Client: A phenylalanine on a helical face, with lysines close by, marks the site on my target, a DUF7674 domain-containing protein from Candidatus Paracaedibacteraceae. My binder is an antibody Fv.

Target: MSRFDFSKYCNDKLFATFPKLFKDDRYKKIIHETLGDPELTAHTIYEDVFFDYVFSLISEDSLKNKAEIKKAFELIEELANHEDIETRCVVDVSFIEPLLAKLKPTRDIEKYLGSKSLEMAREIGASMFGFNPITWEKEED

Starting binder: VH: EVQLQQSGVELVRAGSSVKMSCKASGYNFTYFYMNWVKQRPGQGLEWIGYNYAAYGEIAYNEKFKGKTTLTVDKSSSTAYMQLRSLTSEDSAVYFCARRYYVEPLRHFDYWGQGTTLTVSS VL: DIQMTQIPSSLSASLGDRVSISCRASQDIDEFINWYQQKPDGTIKLLIYFADVLQSGVPSRFSGSGSGTDYSLTISNLEQEDIATYFCQQGYSYPLTFGGGTKLEIK

Consultant: That is the target's Phe22. I label binder residues HC or LC for heavy or light chain, numbered sequentially along each; unlabelled residues are the target's. Every structure and binding change here is computed, not measured. Each design is compared with the reference, the best one so far.

Client: HC Leu105, in CDR-H3, rests against Phe22. Does HC L105R gain or lose affinity?

Consultant: It is predicted to lose affinity. The model cannot place this design confidently, so there are no new contacts to read. A charged arginine probably suits this hydrophobic spot poorly, especially near Lys23.

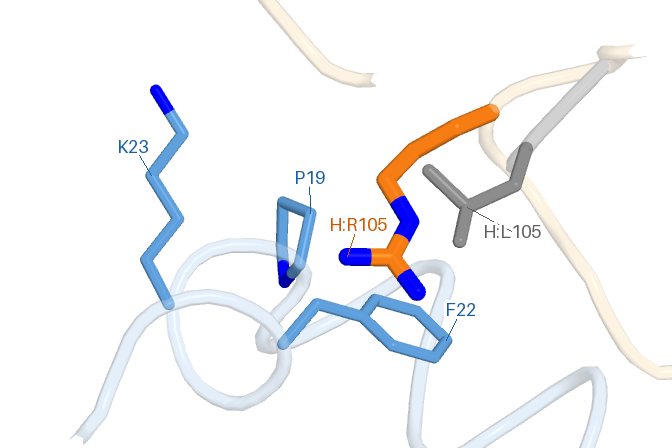
HC L105R, overlaid on the reference pose near Pro19, Phe22 and Lys23, with the old side chain gray, the new one orange and target residues blue. Each close-up shows one of several predicted models, with close polar atoms joined by dashes; the text counts only contacts that most of the models share.

Client: True or false: HC L105A, at that same contact with Phe22, would boost affinity.

Consultant: False; predicted affinity goes down, again without a reliable pose. Alanine is nonpolar but probably too short to cover the ring.

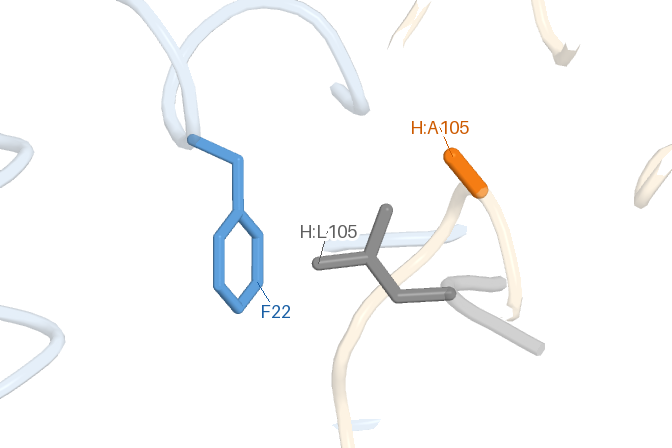
HC L105A beside Phe22.

Client: I need a binder at least as good as the reference. Does HC L105Y, swapping the leucine on Phe22 for an aromatic, clear that bar?

Consultant: No, it is expected to fall short, and its placement is also uncertain. Taken together, these substitutions suggest a need for leucine's moderate size and flexible, nonpolar shape.

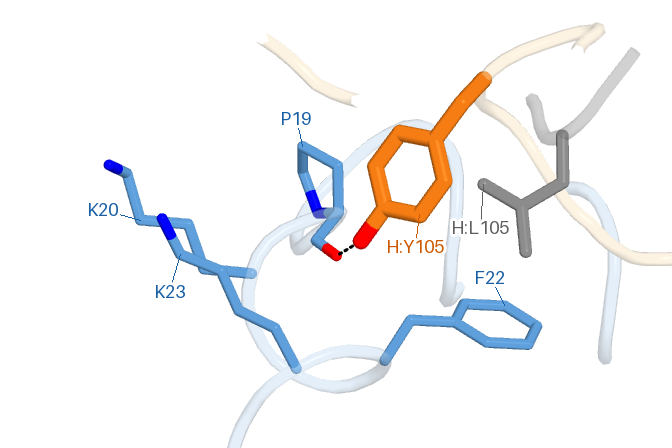
HC L105Y with Pro19, Lys20, Phe22 and Lys23.

Client: Next door, HC Pro104 lies against Phe15 and Ala16. How would HC P104I change the interaction?

Consultant: It would strengthen it greatly, by prediction, and this design becomes the reference. Isoleucine keeps Phe15 and trades Ala16 for Pro19 and Phe22, likely filling the hydrophobic patch better than proline's compact ring. In CDR-H1, HC Asn28 and HC Phe32 also reach Pro38 and Gly36, although HC Tyr33 leaves Lys8.

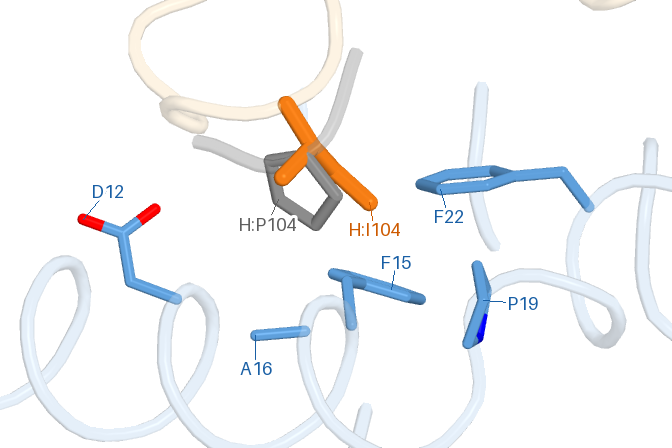
HC P104I with Asp12, Phe15, Ala16, Pro19 and Phe22.

Client: LC Asp52, in CDR-L2, forms a salt bridge with Lys23. Does binding get worse or better with LC D52Y?

Consultant: Worse, the model suggests. Tyrosine lies against Lys23 but cannot pair with its charge, and LC Phe50 loses both its Pro19 contact and its backbone hydrogen bond to Lys23. New contacts between LC Tyr49 and His32 apparently do not compensate.

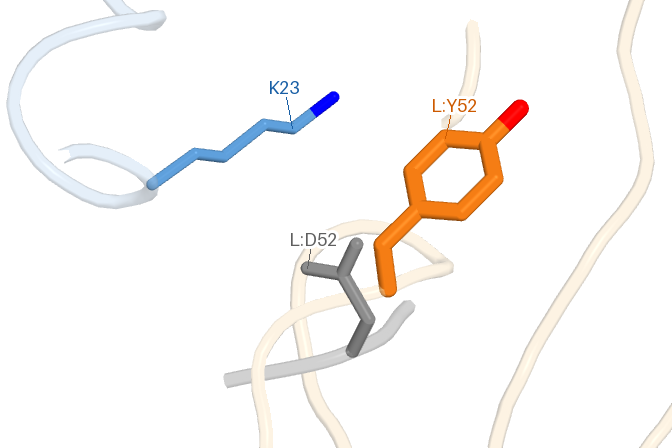
LC D52Y beside Lys23.

Client: HC Tyr55, in CDR-H2, hydrogen-bonds to Asp5 and touches both Asp5 and Lys8. Is binding gained or reduced with HC Y55F?

Consultant: Neither; predicted binding is about the same, and the reference stands. Phenylalanine keeps only the packing against Asp5. The hydroxyl's bond seems to add little, perhaps because water serves the aspartate equally well.

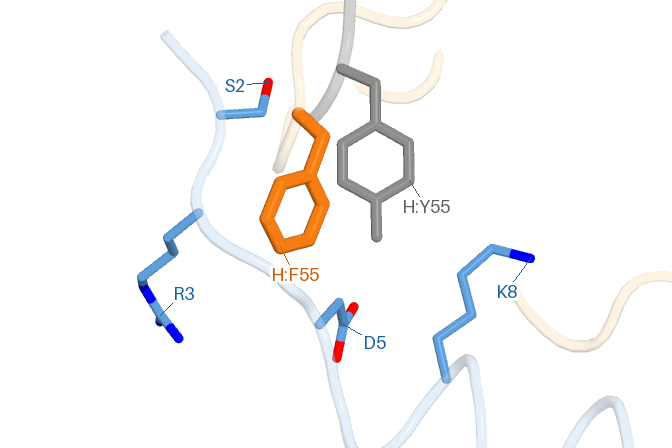
HC Y55F with Ser2, Arg3, Asp5 and Lys8.

Client: LC Ala51, in CDR-L2, only grazes Lys23. Tell me whether LC A51Y gains or loses affinity.

Consultant: It loses a great deal of predicted affinity, and no dependable pose emerges. A large ring may crowd the loop, whose residues on either side both hold Lys23. Slight contact need not mean spare room.

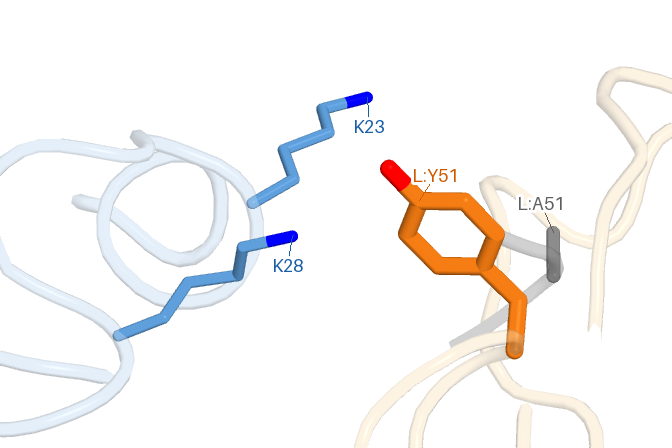
LC A51Y with Lys23 and Lys28.

Client: HC Tyr101, in CDR-H3, packs against Lys8 and Leu35, and hydrogen-bonds to Asn11 and, through its backbone, to Lys8. True or false: HC Y101W would boost affinity.

Consultant: False; computed affinity drops. Tryptophan keeps the Lys8 and Leu35 contacts and adds a bond to Leu35's backbone, but merely touches Asn11. Despite some gains elsewhere, CDR-H1 contacts with Gly36 and Pro38 go, as does HC Tyr100's bond to His32. The larger ring may shift how the binder sits.

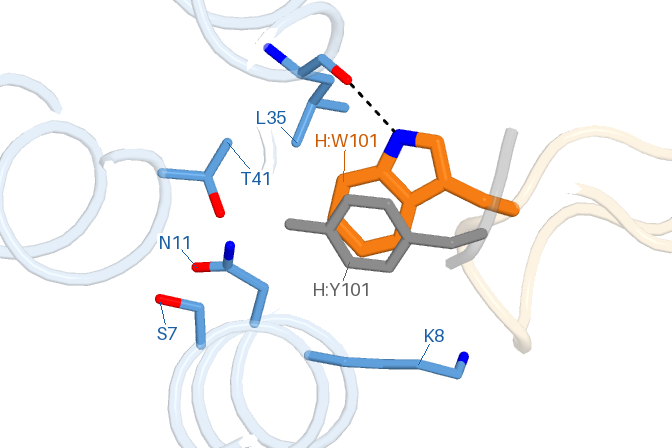
HC Y101W with Ser7, Lys8, Asn11, Leu35 and Thr41.

Client: Does HC Y101R, replacing that same tyrosine among Lys8, Asn11 and Leu35, clear the bar set by the reference?

Consultant: Yes, it roughly matches it in the prediction, so the reference keeps tyrosine. Arginine retains the Lys8 contacts and gives up Asn11 and Leu35, but forms a salt bridge with Asp5 that plausibly offsets the loss.

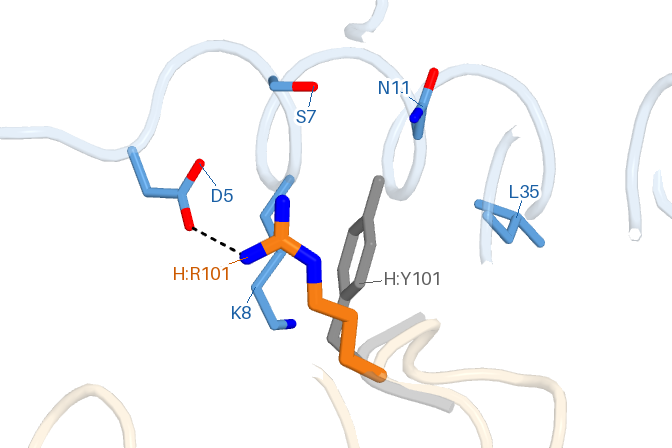
HC Y101R with Asp5, Ser7, Lys8, Asn11 and Leu35.

Client: Back to HC Tyr55, which bonds to Asp5 and leans on Lys8. How would HC Y55S change the interaction?

Consultant: It is predicted to strengthen it, and this design, which also carries HC P104I, is the new reference. Serine only brushes Ser2, while framework residue LC Tyr49 now packs against His32 and hydrogen-bonds to it. The local contacts do not explain the gain. Since phenylalanine was neutral here, shedding the ring may be what lets the binder settle better.

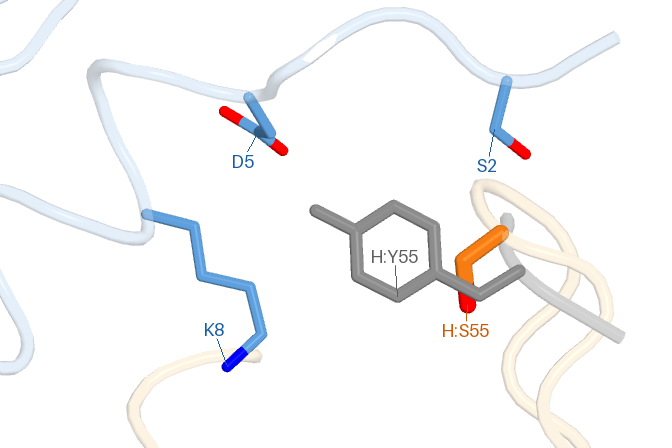
HC Y55S with Ser2, Asp5 and Lys8.

Client: LC Asp52 now packs against Lys23 as well as pairing with its charge. Is binding worse or better with LC D52M?

Consultant: Most likely worse, by the model. Methionine keeps the packing without the salt bridge. LC Phe50 loses the same contacts as with tyrosine here, and LC Glu31 loses its salt bridge to Lys20. Both replacements suggest that the negative charge helps anchor the light chain.

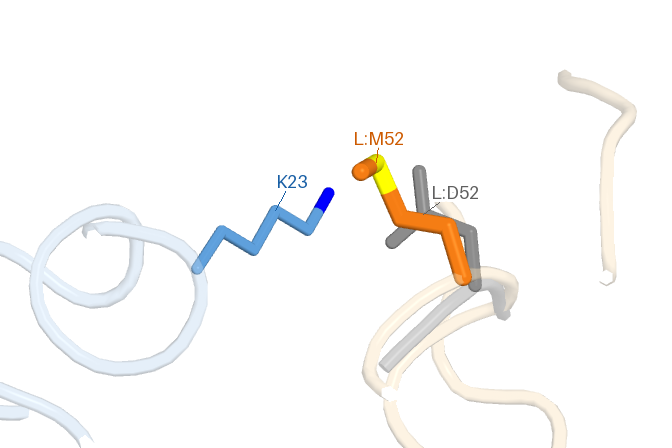
LC D52M beside Lys23.

Client: HC Ile104 touches Phe15, Pro19 and Phe22. With serine now at HC position 55, is binding gained or reduced by reverting with HC I104P?

Consultant: Reduced, in the prediction. Proline returns to Phe15 and Ala16, leaving Pro19 and Phe22, and HC Tyr100 loses its bond to His32, though HC Tyr33 regains Lys8. Isoleucine's advantage holds in both backgrounds, which supports the idea that its reach matters.

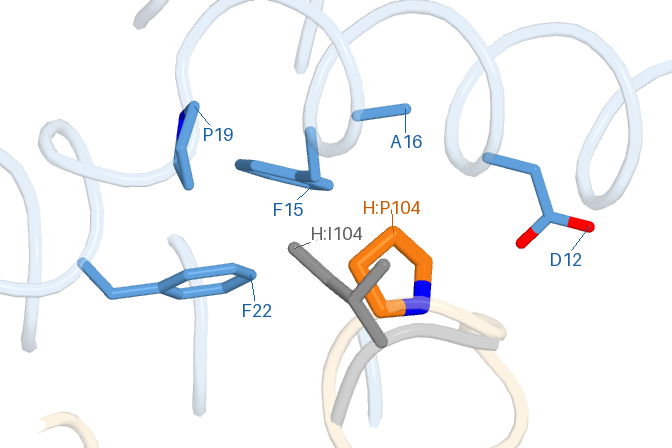
HC I104P with Asp12, Phe15, Ala16, Pro19 and Phe22.

Client: HC Tyr101 still bonds to Asn11 and contacts Lys8 and Leu35. Does HC Y101F gain or lose affinity?

Consultant: It is expected to lose affinity. Phenylalanine keeps Leu35 and the backbone bond to Lys8, but neither bonds to Asn11 nor packs against Lys8. Some packing appears elsewhere, while CDR-H1 lets go of Gly36 and Pro38. Considering tryptophan and arginine too, this position seems to need a polar tip that engages Asn11 or Asp5.

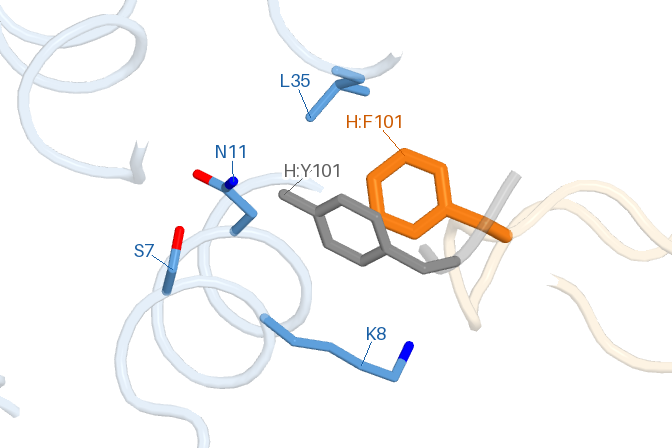
HC Y101F with Ser7, Lys8, Asn11 and Leu35.

Client: LC Phe50, in CDR-L2, covers Pro19, Phe22 and Lys23, and its backbone bonds to Lys23. True or false: LC F50Q would boost affinity.

Consultant: False; modelled affinity falls. Of those contacts only the backbone bond survives, and LC Glu31 loses its salt bridge with Lys20. Polar glutamine is probably a poor substitute for a flat ring over this nonpolar surface.

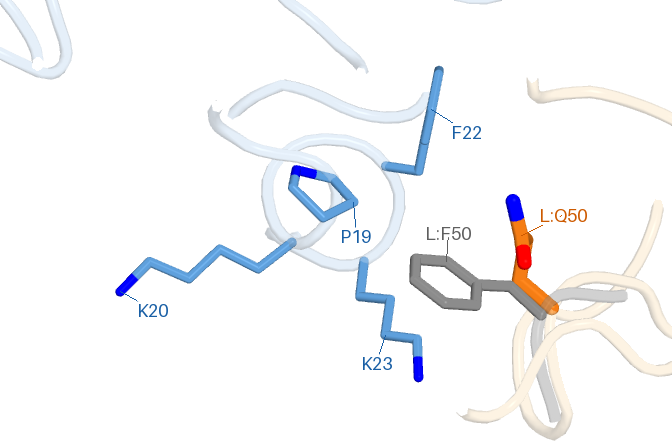
LC F50Q with Pro19, Lys20, Phe22 and Lys23.

Client: LC Tyr49 lies against His32 and hydrogen-bonds to it. Is LC Y49F at least as good as the reference?

Consultant: Yes, it is predicted to be about level, so the reference stays. The ring still touches His32 without the hydrogen bond. HC Tyr100's bond to His32 also goes, along with some packing on Gly36 and Lys23, so those contacts appear individually modest and the hydroxyl dispensable.

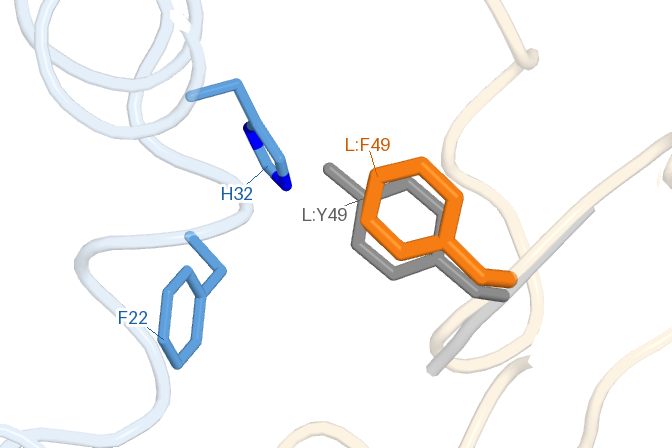
LC Y49F with Phe22 and His32.

Client: Which design is best overall?

Consultant: The one carrying HC P104I and HC Y55S. It is predicted to bind far better than the start, with a confidently modelled interface.

Final binder: VH: EVQLQQSGVELVRAGSSVKMSCKASGYNFTYFYMNWVKQRPGQGLEWIGYNYAASGEIAYNEKFKGKTTLTVDKSSSTAYMQLRSLTSEDSAVYFCARRYYVEILRHFDYWGQGTTLTVSS VL: DIQMTQIPSSLSASLGDRVSISCRASQDIDEFINWYQQKPDGTIKLLIYFADVLQSGVPSRFSGSGSGTDYSLTISNLEQEDIATYFCQQGYSYPLTFGGGTKLEIK

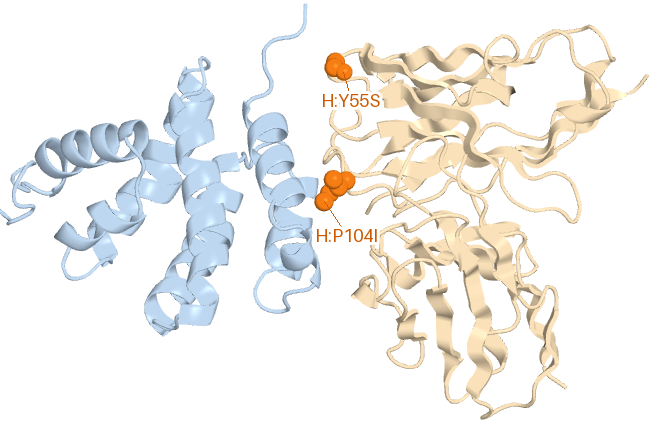
The final complex, with the target pale blue, the binder pale orange and the side chains changed by HC P104I and HC Y55S as orange spheres.

Client: What does this target want from a binder?

Consultant: The predictions favor close hydrophobic cover of Phe15, Pro19 and Phe22: isoleucine at HC 104, leucine at HC 105 and phenylalanine at LC 50. HC Val102 adds packing on Phe15 and Leu35, though no change tests it.

Around that patch, they favor acidic partners for the lysines, with LC Asp52 on Lys23 and the untested LC Glu31 on Lys20 and Lys23. HC 101 does best with tyrosine bonding to Asn11 or arginine reaching Asp5. Serine is preferred to a ring at HC 55, and either tyrosine or phenylalanine serves against His32 at LC 49.

They argue against a charged, tiny or aromatic residue at HC 105, proline at HC 104, tryptophan or phenylalanine at HC 101, glutamine at LC 50, losing the charge at LC 52 and, most strongly, a bulky ring at LC 51.